# Tuning a nanobody against a fungal ABM domain protein

The starting design is a 117-residue nanobody that sits across two loops and a neighboring helical stretch of an ABM domain-containing protein from Pleosporales.

Target sequence: MPSKPGAIVTVLYRRTSDLTFNAAYYLSTHIPLFTEKWTPHGLLGATLCEATADSEFAYTVVTEWKDAEGFSTAMKDEQESKIIMNDVPNFTSGAPIFVVGKILSKNTAEKI

Starting nanobody: DVQLVESGGGVVQPGGSLRLSCVASGYTSGIGSMGWYRQAPGKEREKVAHIAANGNTNYADSAKGRFTISRDESKNTVYLQMNSLRPEDTAAYYCRAVNRDDFEKYWGQGTLVTVSS

Predicted structure:
Amino acid sequence: MPSKPGAIVTVLYRRTSDLTFNAAYYLSTHIPLFTEKWTPHGLLGATLCEATADSEFAYTVVTEWKDAEGFSTAMKDEQESKIIMNDVPNFTSGAPIFVVGKILSKNTAEKI
Amino acid sequence: DVQLVESGGGVVQPGGSLRLSCVASGYTSGIGSMGWYRQAPGKEREKVAHIAANGNTNYADSAKGRFTISRDESKNTVYLQMNSLRPEDTAAYYCRAVNRDDFEKYWGQGTLVTVSS
């Protein structure tokens, strides 16, 4: 097993009446793109979700990282970040919102 | 200071065709996606078609098979070819553009399409 994640970075796309989002492209092209660039910095996994209709956000992406510093380092690499961010208009009309969280605890239902 | 100017609206009989154009000017960071929306009297504005920065297109169910969106990037112009028009297509049609870098949204003033026998 890879090391336990120390951070979760959540990417959010705000729900608006005019939002466009191409999930098929995200899965086939955008995920492989950022996985290649971000795995060396500690990316462990990514999950794309379509939020329920009454949520403020239409789509969310939960990414797991070895630690938050790896994500920070990845974002400071201007060449890699430009490649990834330039792909965003290819699948959506919405700006991504990043929420970086250090994991304080994890509790599973199997242990309760 | 982005400006969008629509043209090509008018009155047409059912089954007819119209071609809408929207020219974008004044942008500084480049245009990402562009699209067409419409609003009939007393109804909310709805998506009709859009074209992403990479040229991928998507259509509302009501437009599929009848309408075609296309883009001339050298002229920053988006088109909507509307065929097999129906009275239900009567609406003001609006162009929308989204800036590539900051995702700011711009709307045109609209062009009226009337489909009546």

Every structure and binding outcome here is a prediction, with no measurement behind it. Residues are numbered sequentially along each chain, not by an antibody scheme.

The nanobody surrounds target D18 with framework residues Y37, K47 and W107, plus salt bridges from R96 and K105 in CDR3. CDR2 spans target T20, P89 and N90. Elsewhere in CDR3, R100 reaches target N86, and F103 lies against a patch between target V88 and P96.

Each variant is built from and compared with the parent, the best design so far. Mutations are always in the nanobody.

## The helical edge and the loops

D101W replaces a CDR3 aspartate that has no steady target contact. Its effect on binding is modelled, and the call is unfavorable. The tryptophan rests against target N86, but nanobody R100 loses its hydrogen bond there, and K47 lets go of target D18 and L19. Those losses may outweigh the added packing, and the parent stays.

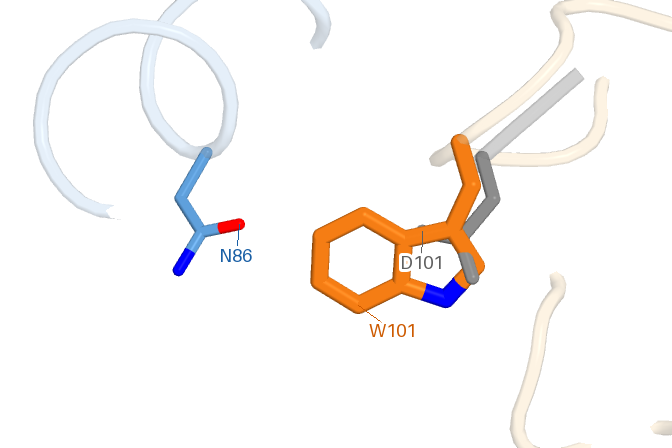
D101W beside target N86, with the old side chain gray, the new one orange and the target blue. Here and below, any dashes link polar atoms that lie close in one sampled model; the description keeps to bonds found in a majority of the models.

A52L enlarges a CDR2 alanine that touches target N90. In the prediction, it seems binding-neutral. Leucine also reaches target T20, F91 and T92, but the nanobody's Y37 and K47 give up contacts around target D18. The trade appears even, so the parent is unchanged.

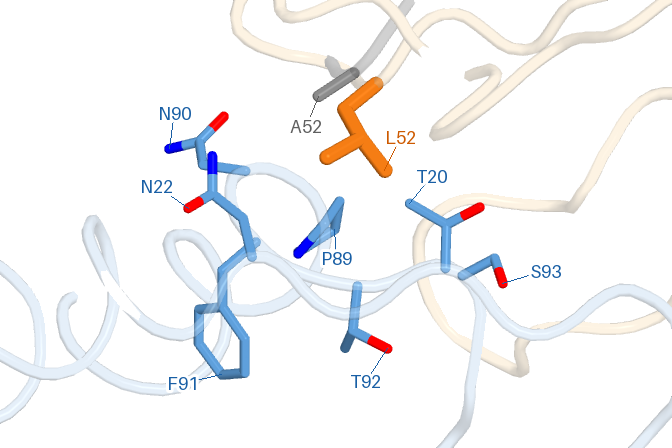
A52L among target T20, N90, F91 and T92.

The next variant pairs S33T, at a CDR1 serine that grazes target S93, with D101W, at the uninvolved aspartate. Predicted affinity goes down sharply. No reliable bound arrangement emerges, so there are no contacts to explain the drop.

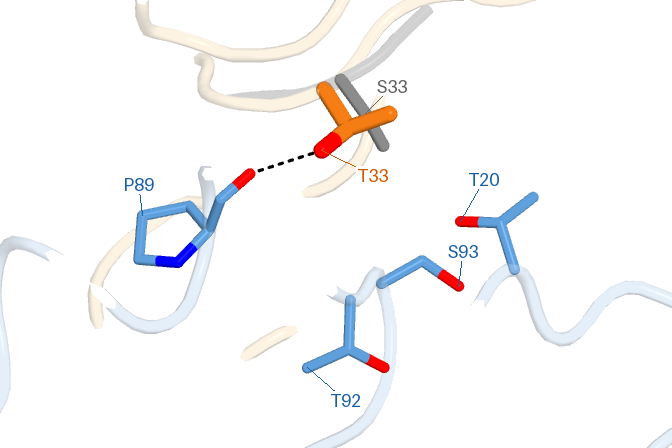
S33T near target T20, P89, T92 and S93.

## Around target D18 and P96

H50Y changes a histidine resting on target T20, while F103K replaces the ring covering target V88, P89 and S93 through P96. Together, they make modelled binding much worse, and the pose becomes uncertain. A charge on that largely nonpolar patch could be costly, though the bulkier tyrosine may also contribute.

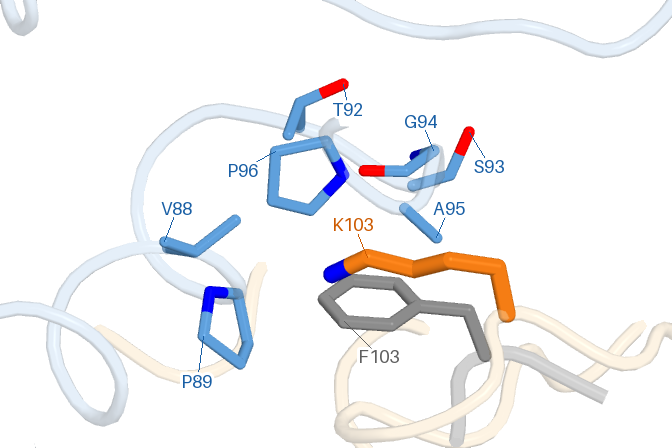
F103K laid onto the parent's pose, near target V88, P89 and S93 through P96.

F103A trims the same ring, and K105L removes a salt bridge to target D18. With this pair, the nanobody is expected to end up binding far worse. It has no dependable pose, plausibly because two separate attachments are weakened at once.

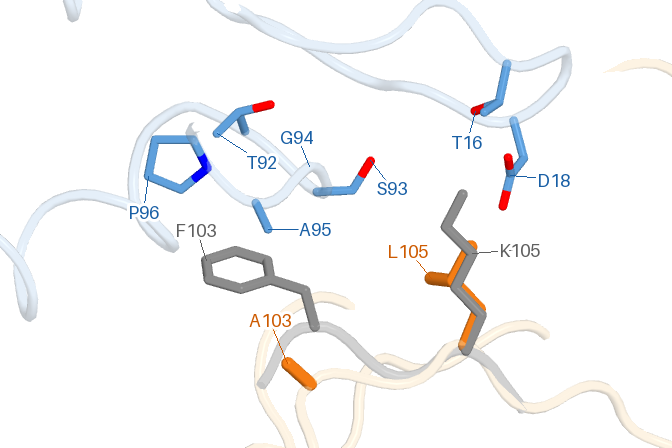
F103A and K105L laid onto the parent's pose, with target D18 and T92 through P96.

R96N shortens and neutralizes an arginine that both pairs with the charge of target D18 and hydrogen-bonds to its backbone. The computed verdict on binding is strongly unfavorable, with no convincing placement. Asparagine probably lacks both the reach and the charge to hold that aspartate.

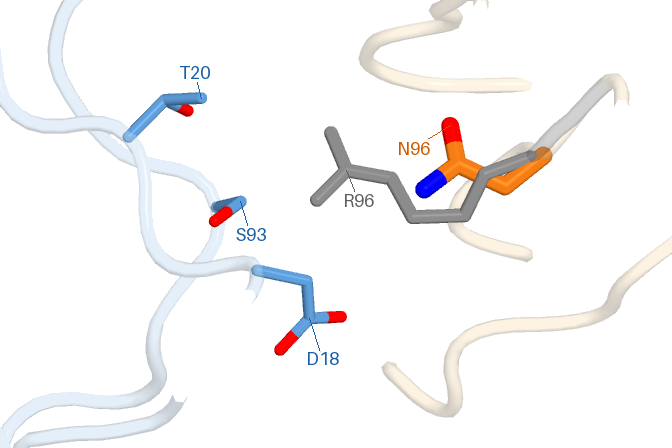
R96N laid onto the parent's pose, near target D18, T20 and S93.

F103S, on its own, swaps the ring on the target's V88 and P96 patch for a small polar side chain. It seems to hurt predicted binding badly, leaving the pose unresolved. This isolates position 103 and suggests that its broad hydrophobic contact anchors the nanobody.

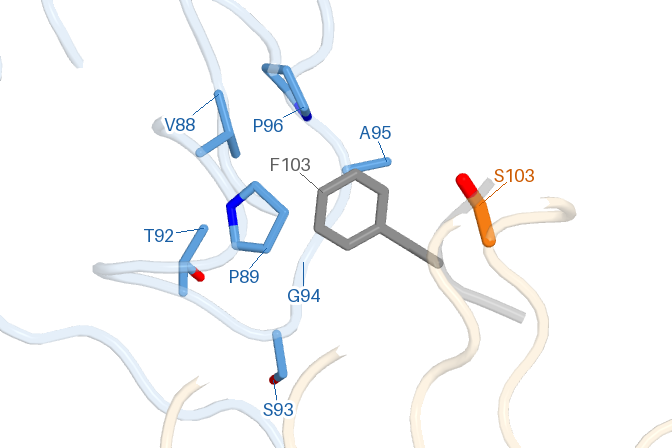
F103S laid onto the parent's pose, facing target V88, G94, A95 and P96.

## From target T20 across to N86

A52L and D101W now come together, replacing the alanine against target N90 and the aspartate with no steady partner. Predicted affinity goes up, and this variant becomes the parent.

Leucine again spans target T20, N90, F91 and T92. Tryptophan now meets target K82 as well as N86, and this time nanobody R100 keeps its hydrogen bond. Neither mutation helps alone, so the pair may settle the nanobody into a position that suits both larger side chains.

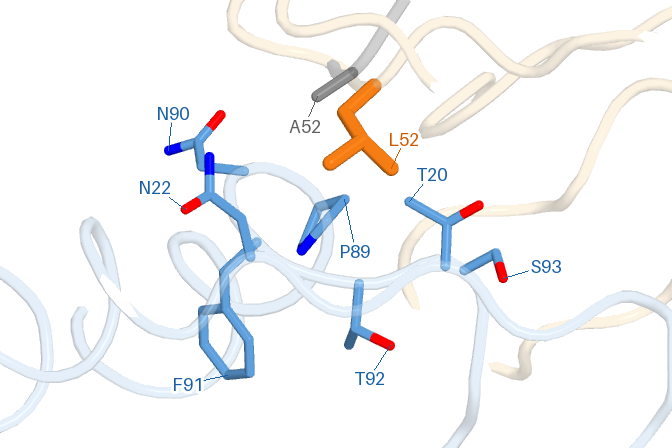
A52L in the double variant, with target T20, N90, F91 and T92.

On this new parent, A53V adds branching to an alanine that touches target P89 and N90 and shares a backbone hydrogen bond with P89. F103N accompanies it, replacing the ring on target V88 and G94 through P96. The predicted consequence is that binding worsens greatly, with no clear pose. Losing the ring could be enough to explain this, so valine's effect is unknown.

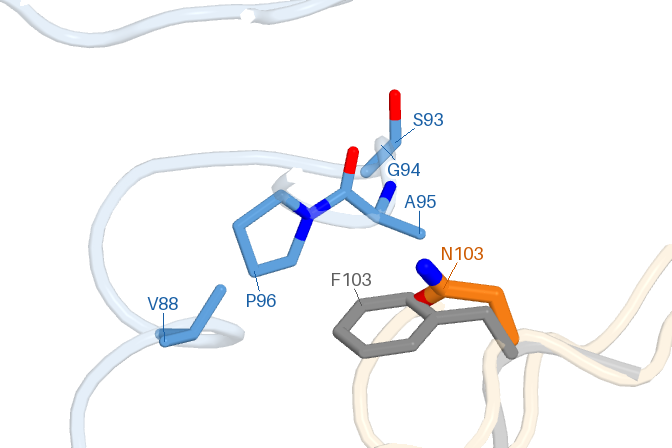
F103N laid onto the parent's pose, near target V88, A95 and P96.

S33N alters the serine at the fringe of target S93, and R100Y replaces an arginine that hydrogen-bonds to target N86 and leans on P89. Here the nanobody ends up binding far worse in the model and cannot be placed reliably. Lost arginine bonds are a plausible cause, but the two mutations cannot be separated.

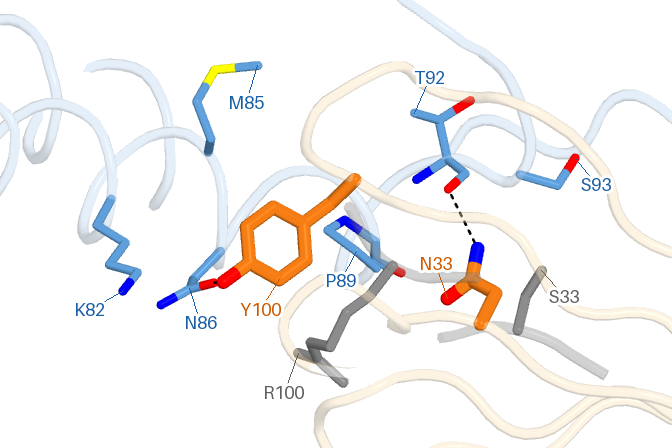
R100Y and S33N with target N86, P89 and S93.

N58D puts a negative charge on a CDR2 residue lying against target T20. The predicted effect on binding is favorable, and N58D joins A52L and D101W in the parent.

Aspartate keeps the packing and adds a hydrogen bond to target T20. Nanobody K47 regains contact with target D18, while N56 loses a bond to target N22. A carboxylate is a strong hydrogen-bond acceptor, which likely suits this spot without demanding more room.

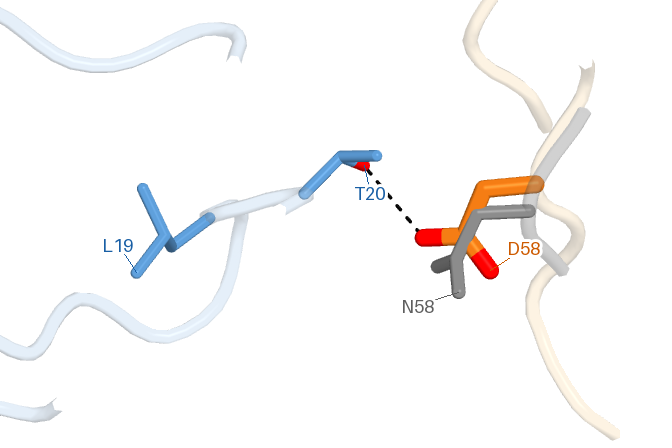
N58D beside target L19 and T20.

## CDR2 along target P89 and N90

L52Y enlarges the leucine nestled among target T20 and N90 through T92, while N54L replaces an asparagine hydrogen-bonded to target N90. The pair seems to hurt computed binding severely.

Tyrosine adds a bond to the backbone of target F21, and leucine touches target Y25 and N90. However, position 54's hydrogen bonds disappear, as does the one from nanobody H50 to target T20. The extra bulk probably cannot make up for those polar contacts.

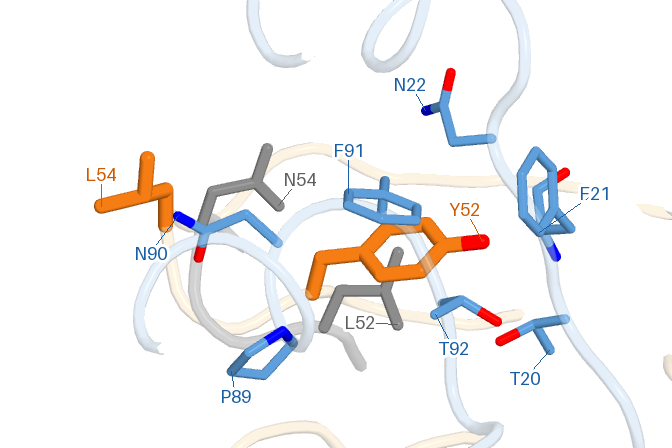
L52Y and N54L among target T20, F21, N22 and N90.

A53M lengthens the alanine on target P89 and N90, and D58N reverts the aspartate bonded to target T20. Predicted affinity falls steeply. Methionine keeps alanine's contacts without adding any, position 58 loses its hydrogen bond, and nanobody R100 loses its bonds to target N86. The reversion likely explains part of the cost, and methionine may add to it by disturbing the arginine.

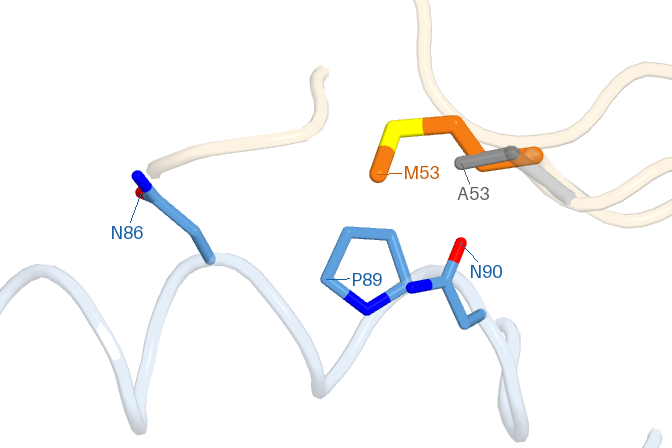
A53M near target N86, P89 and N90.

## CDR3 against the helical stretch

W101R replaces the tryptophan lying along target K82, M85 and N86, and F103L replaces the ring on target M85, V88, A95 and P96. Modelled binding worsens by a wide margin.

Arginine brings a positive charge close to target K82, and leucine reaches only target A95 and P96. Both repulsion and reduced packing may contribute.

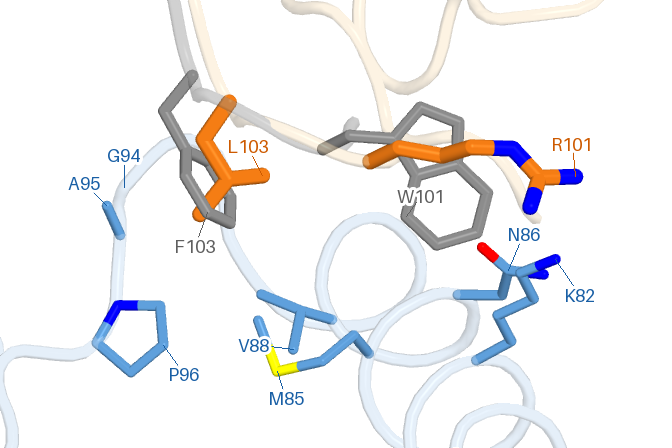
W101R and F103L with target K82, M85, V88, A95 and P96.

R100Q changes only the arginine that rests on target P89 and bonds to the backbone and side chain of N86. The nanobody is predicted to end up binding much worse. Glutamine still touches the proline but makes neither bond, suggesting that packing alone is insufficient here.

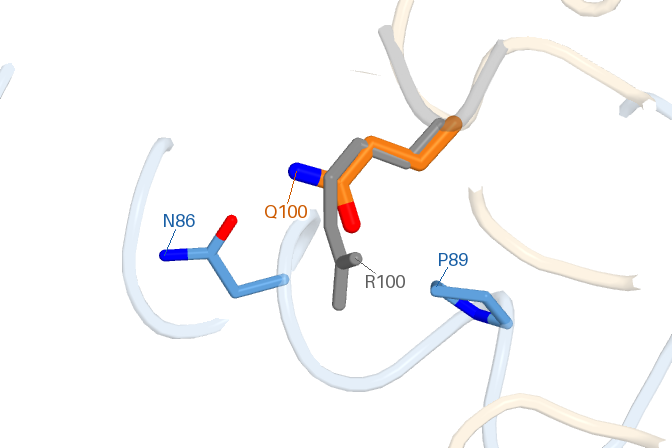
R100Q beside target N86 and P89.

R100K replaces that same arginine while keeping a positive charge. The computed call is unfavorable, though less so than for glutamine. Lysine retains target P89 and the bond to the N86 side chain, but misses the backbone. Arginine's long, forked side chain seems best able to engage both parts of that asparagine.

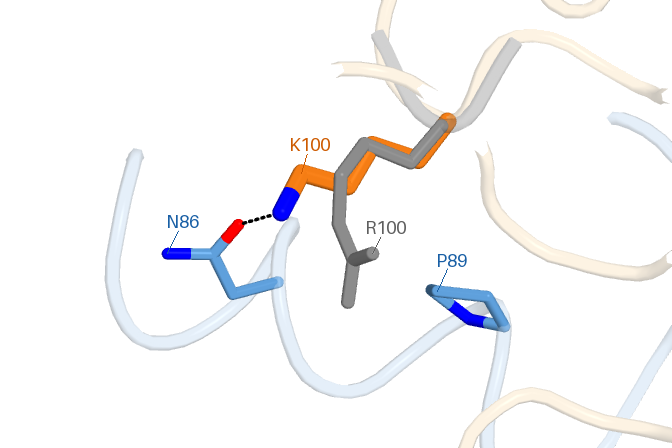
R100K beside target N86 and P89.

## CDR1 and CDR2

G32A adds a methyl group to a glycine skimming target P89, and H50S shrinks a histidine that touches target D18 and hydrogen-bonds to T20. The combination seems very damaging to predicted binding, and no trustworthy pose results. Serine may leave a gap, or alanine may strain CDR1.

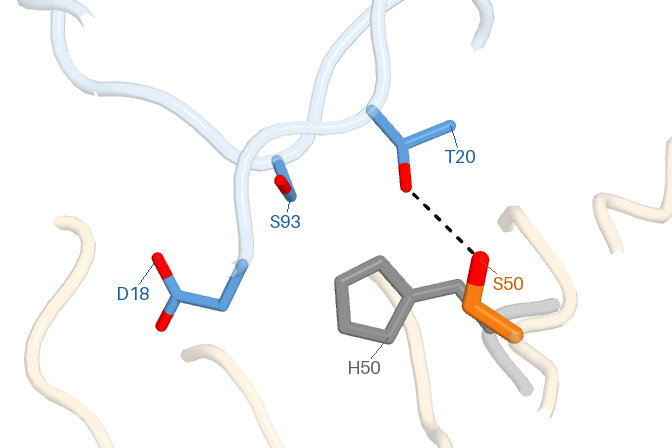
H50S near target D18, T20 and S93.

A53L and N54Y enlarge neighbors that hydrogen-bond to target P89 and N90, respectively. Predicted affinity drops a long way, and the placement is uncertain. Crowding where the two backbones meet is a reasonable guess, though neither mutation is tested alone.

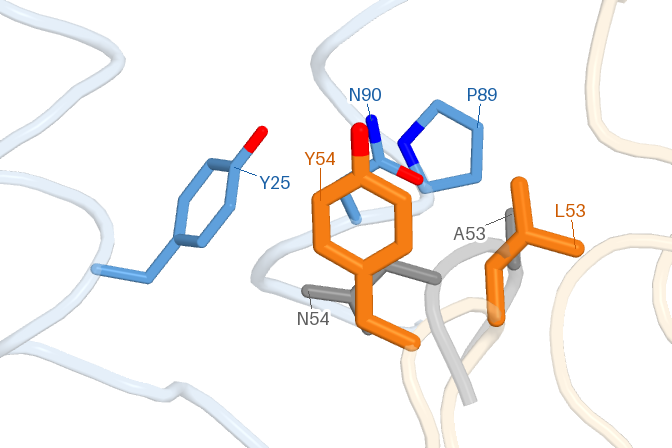
A53L and N54Y with target Y25, P89 and N90.

G30S changes a CDR1 glycine with no lasting target contact. In the model, binding holds. Serine makes no steady contact either, which probably explains the indifference, and the parent is kept.

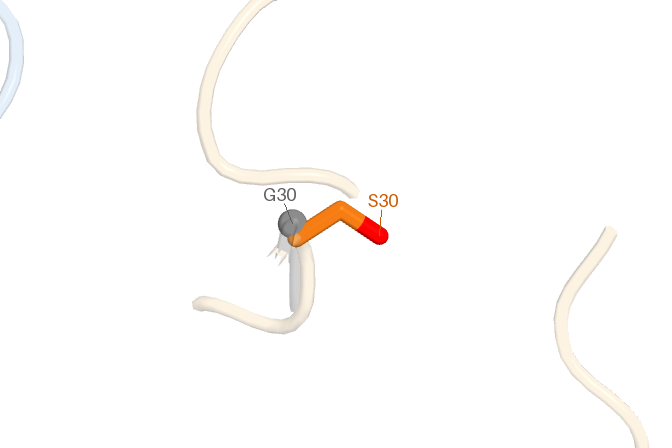
G30S, with no target residue close enough to be drawn.

## What this target wants from a binder

The best design carries A52L, D101W and N58D. It is predicted to bind far better than the start, and its interface is modelled with confidence.

Final nanobody: DVQLVESGGGVVQPGGSLRLSCVASGYTSGIGSMGWYRQAPGKEREKVAHILANGNTDYADSAKGRFTISRDESKNTVYLQMNSLRPEDTAAYYCRAVNRWDFEKYWGQGTLVTVSS

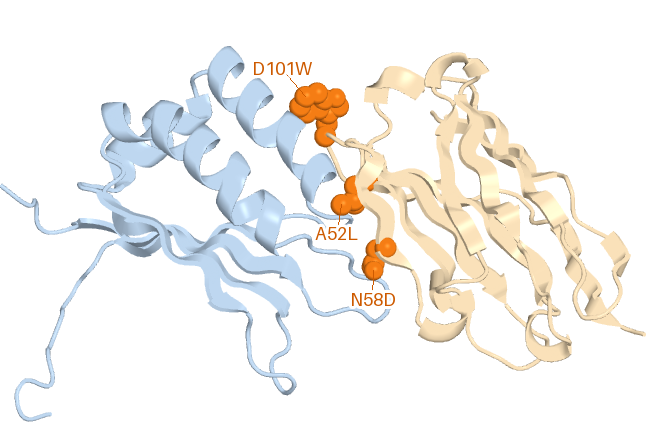
The final complex, with the target pale blue, the nanobody pale orange and the side chains that differ from the start as orange spheres.

The predictions favor hydrophobic packing from three nanobody positions. Phenylalanine at 103 covers target M85, V88, A95 and P96, and every variant that replaces it fares far worse. Leucine at 52 bridges target T20 and N90 through T92, while tryptophan at 101 lies along target K82, M85 and N86. These last two help as a pair, although neither does alone.

They also favor specific polar partners: arginine at 96 for target D18, arginine at 100 for target N86, and aspartate at 58, alongside histidine at 50, for target T20. Alanine at 53 and asparagine at 54 maintain the hydrogen bonds to target P89 and N90.

The clearest things to avoid are a small polar residue at 103, a short neutral one at 96, and substitutes for arginine at 100, even lysine. Bulk at 53 and 54, replacements at 50 and a positive charge near target K82 also look unfavorable, though that evidence comes only from paired mutations.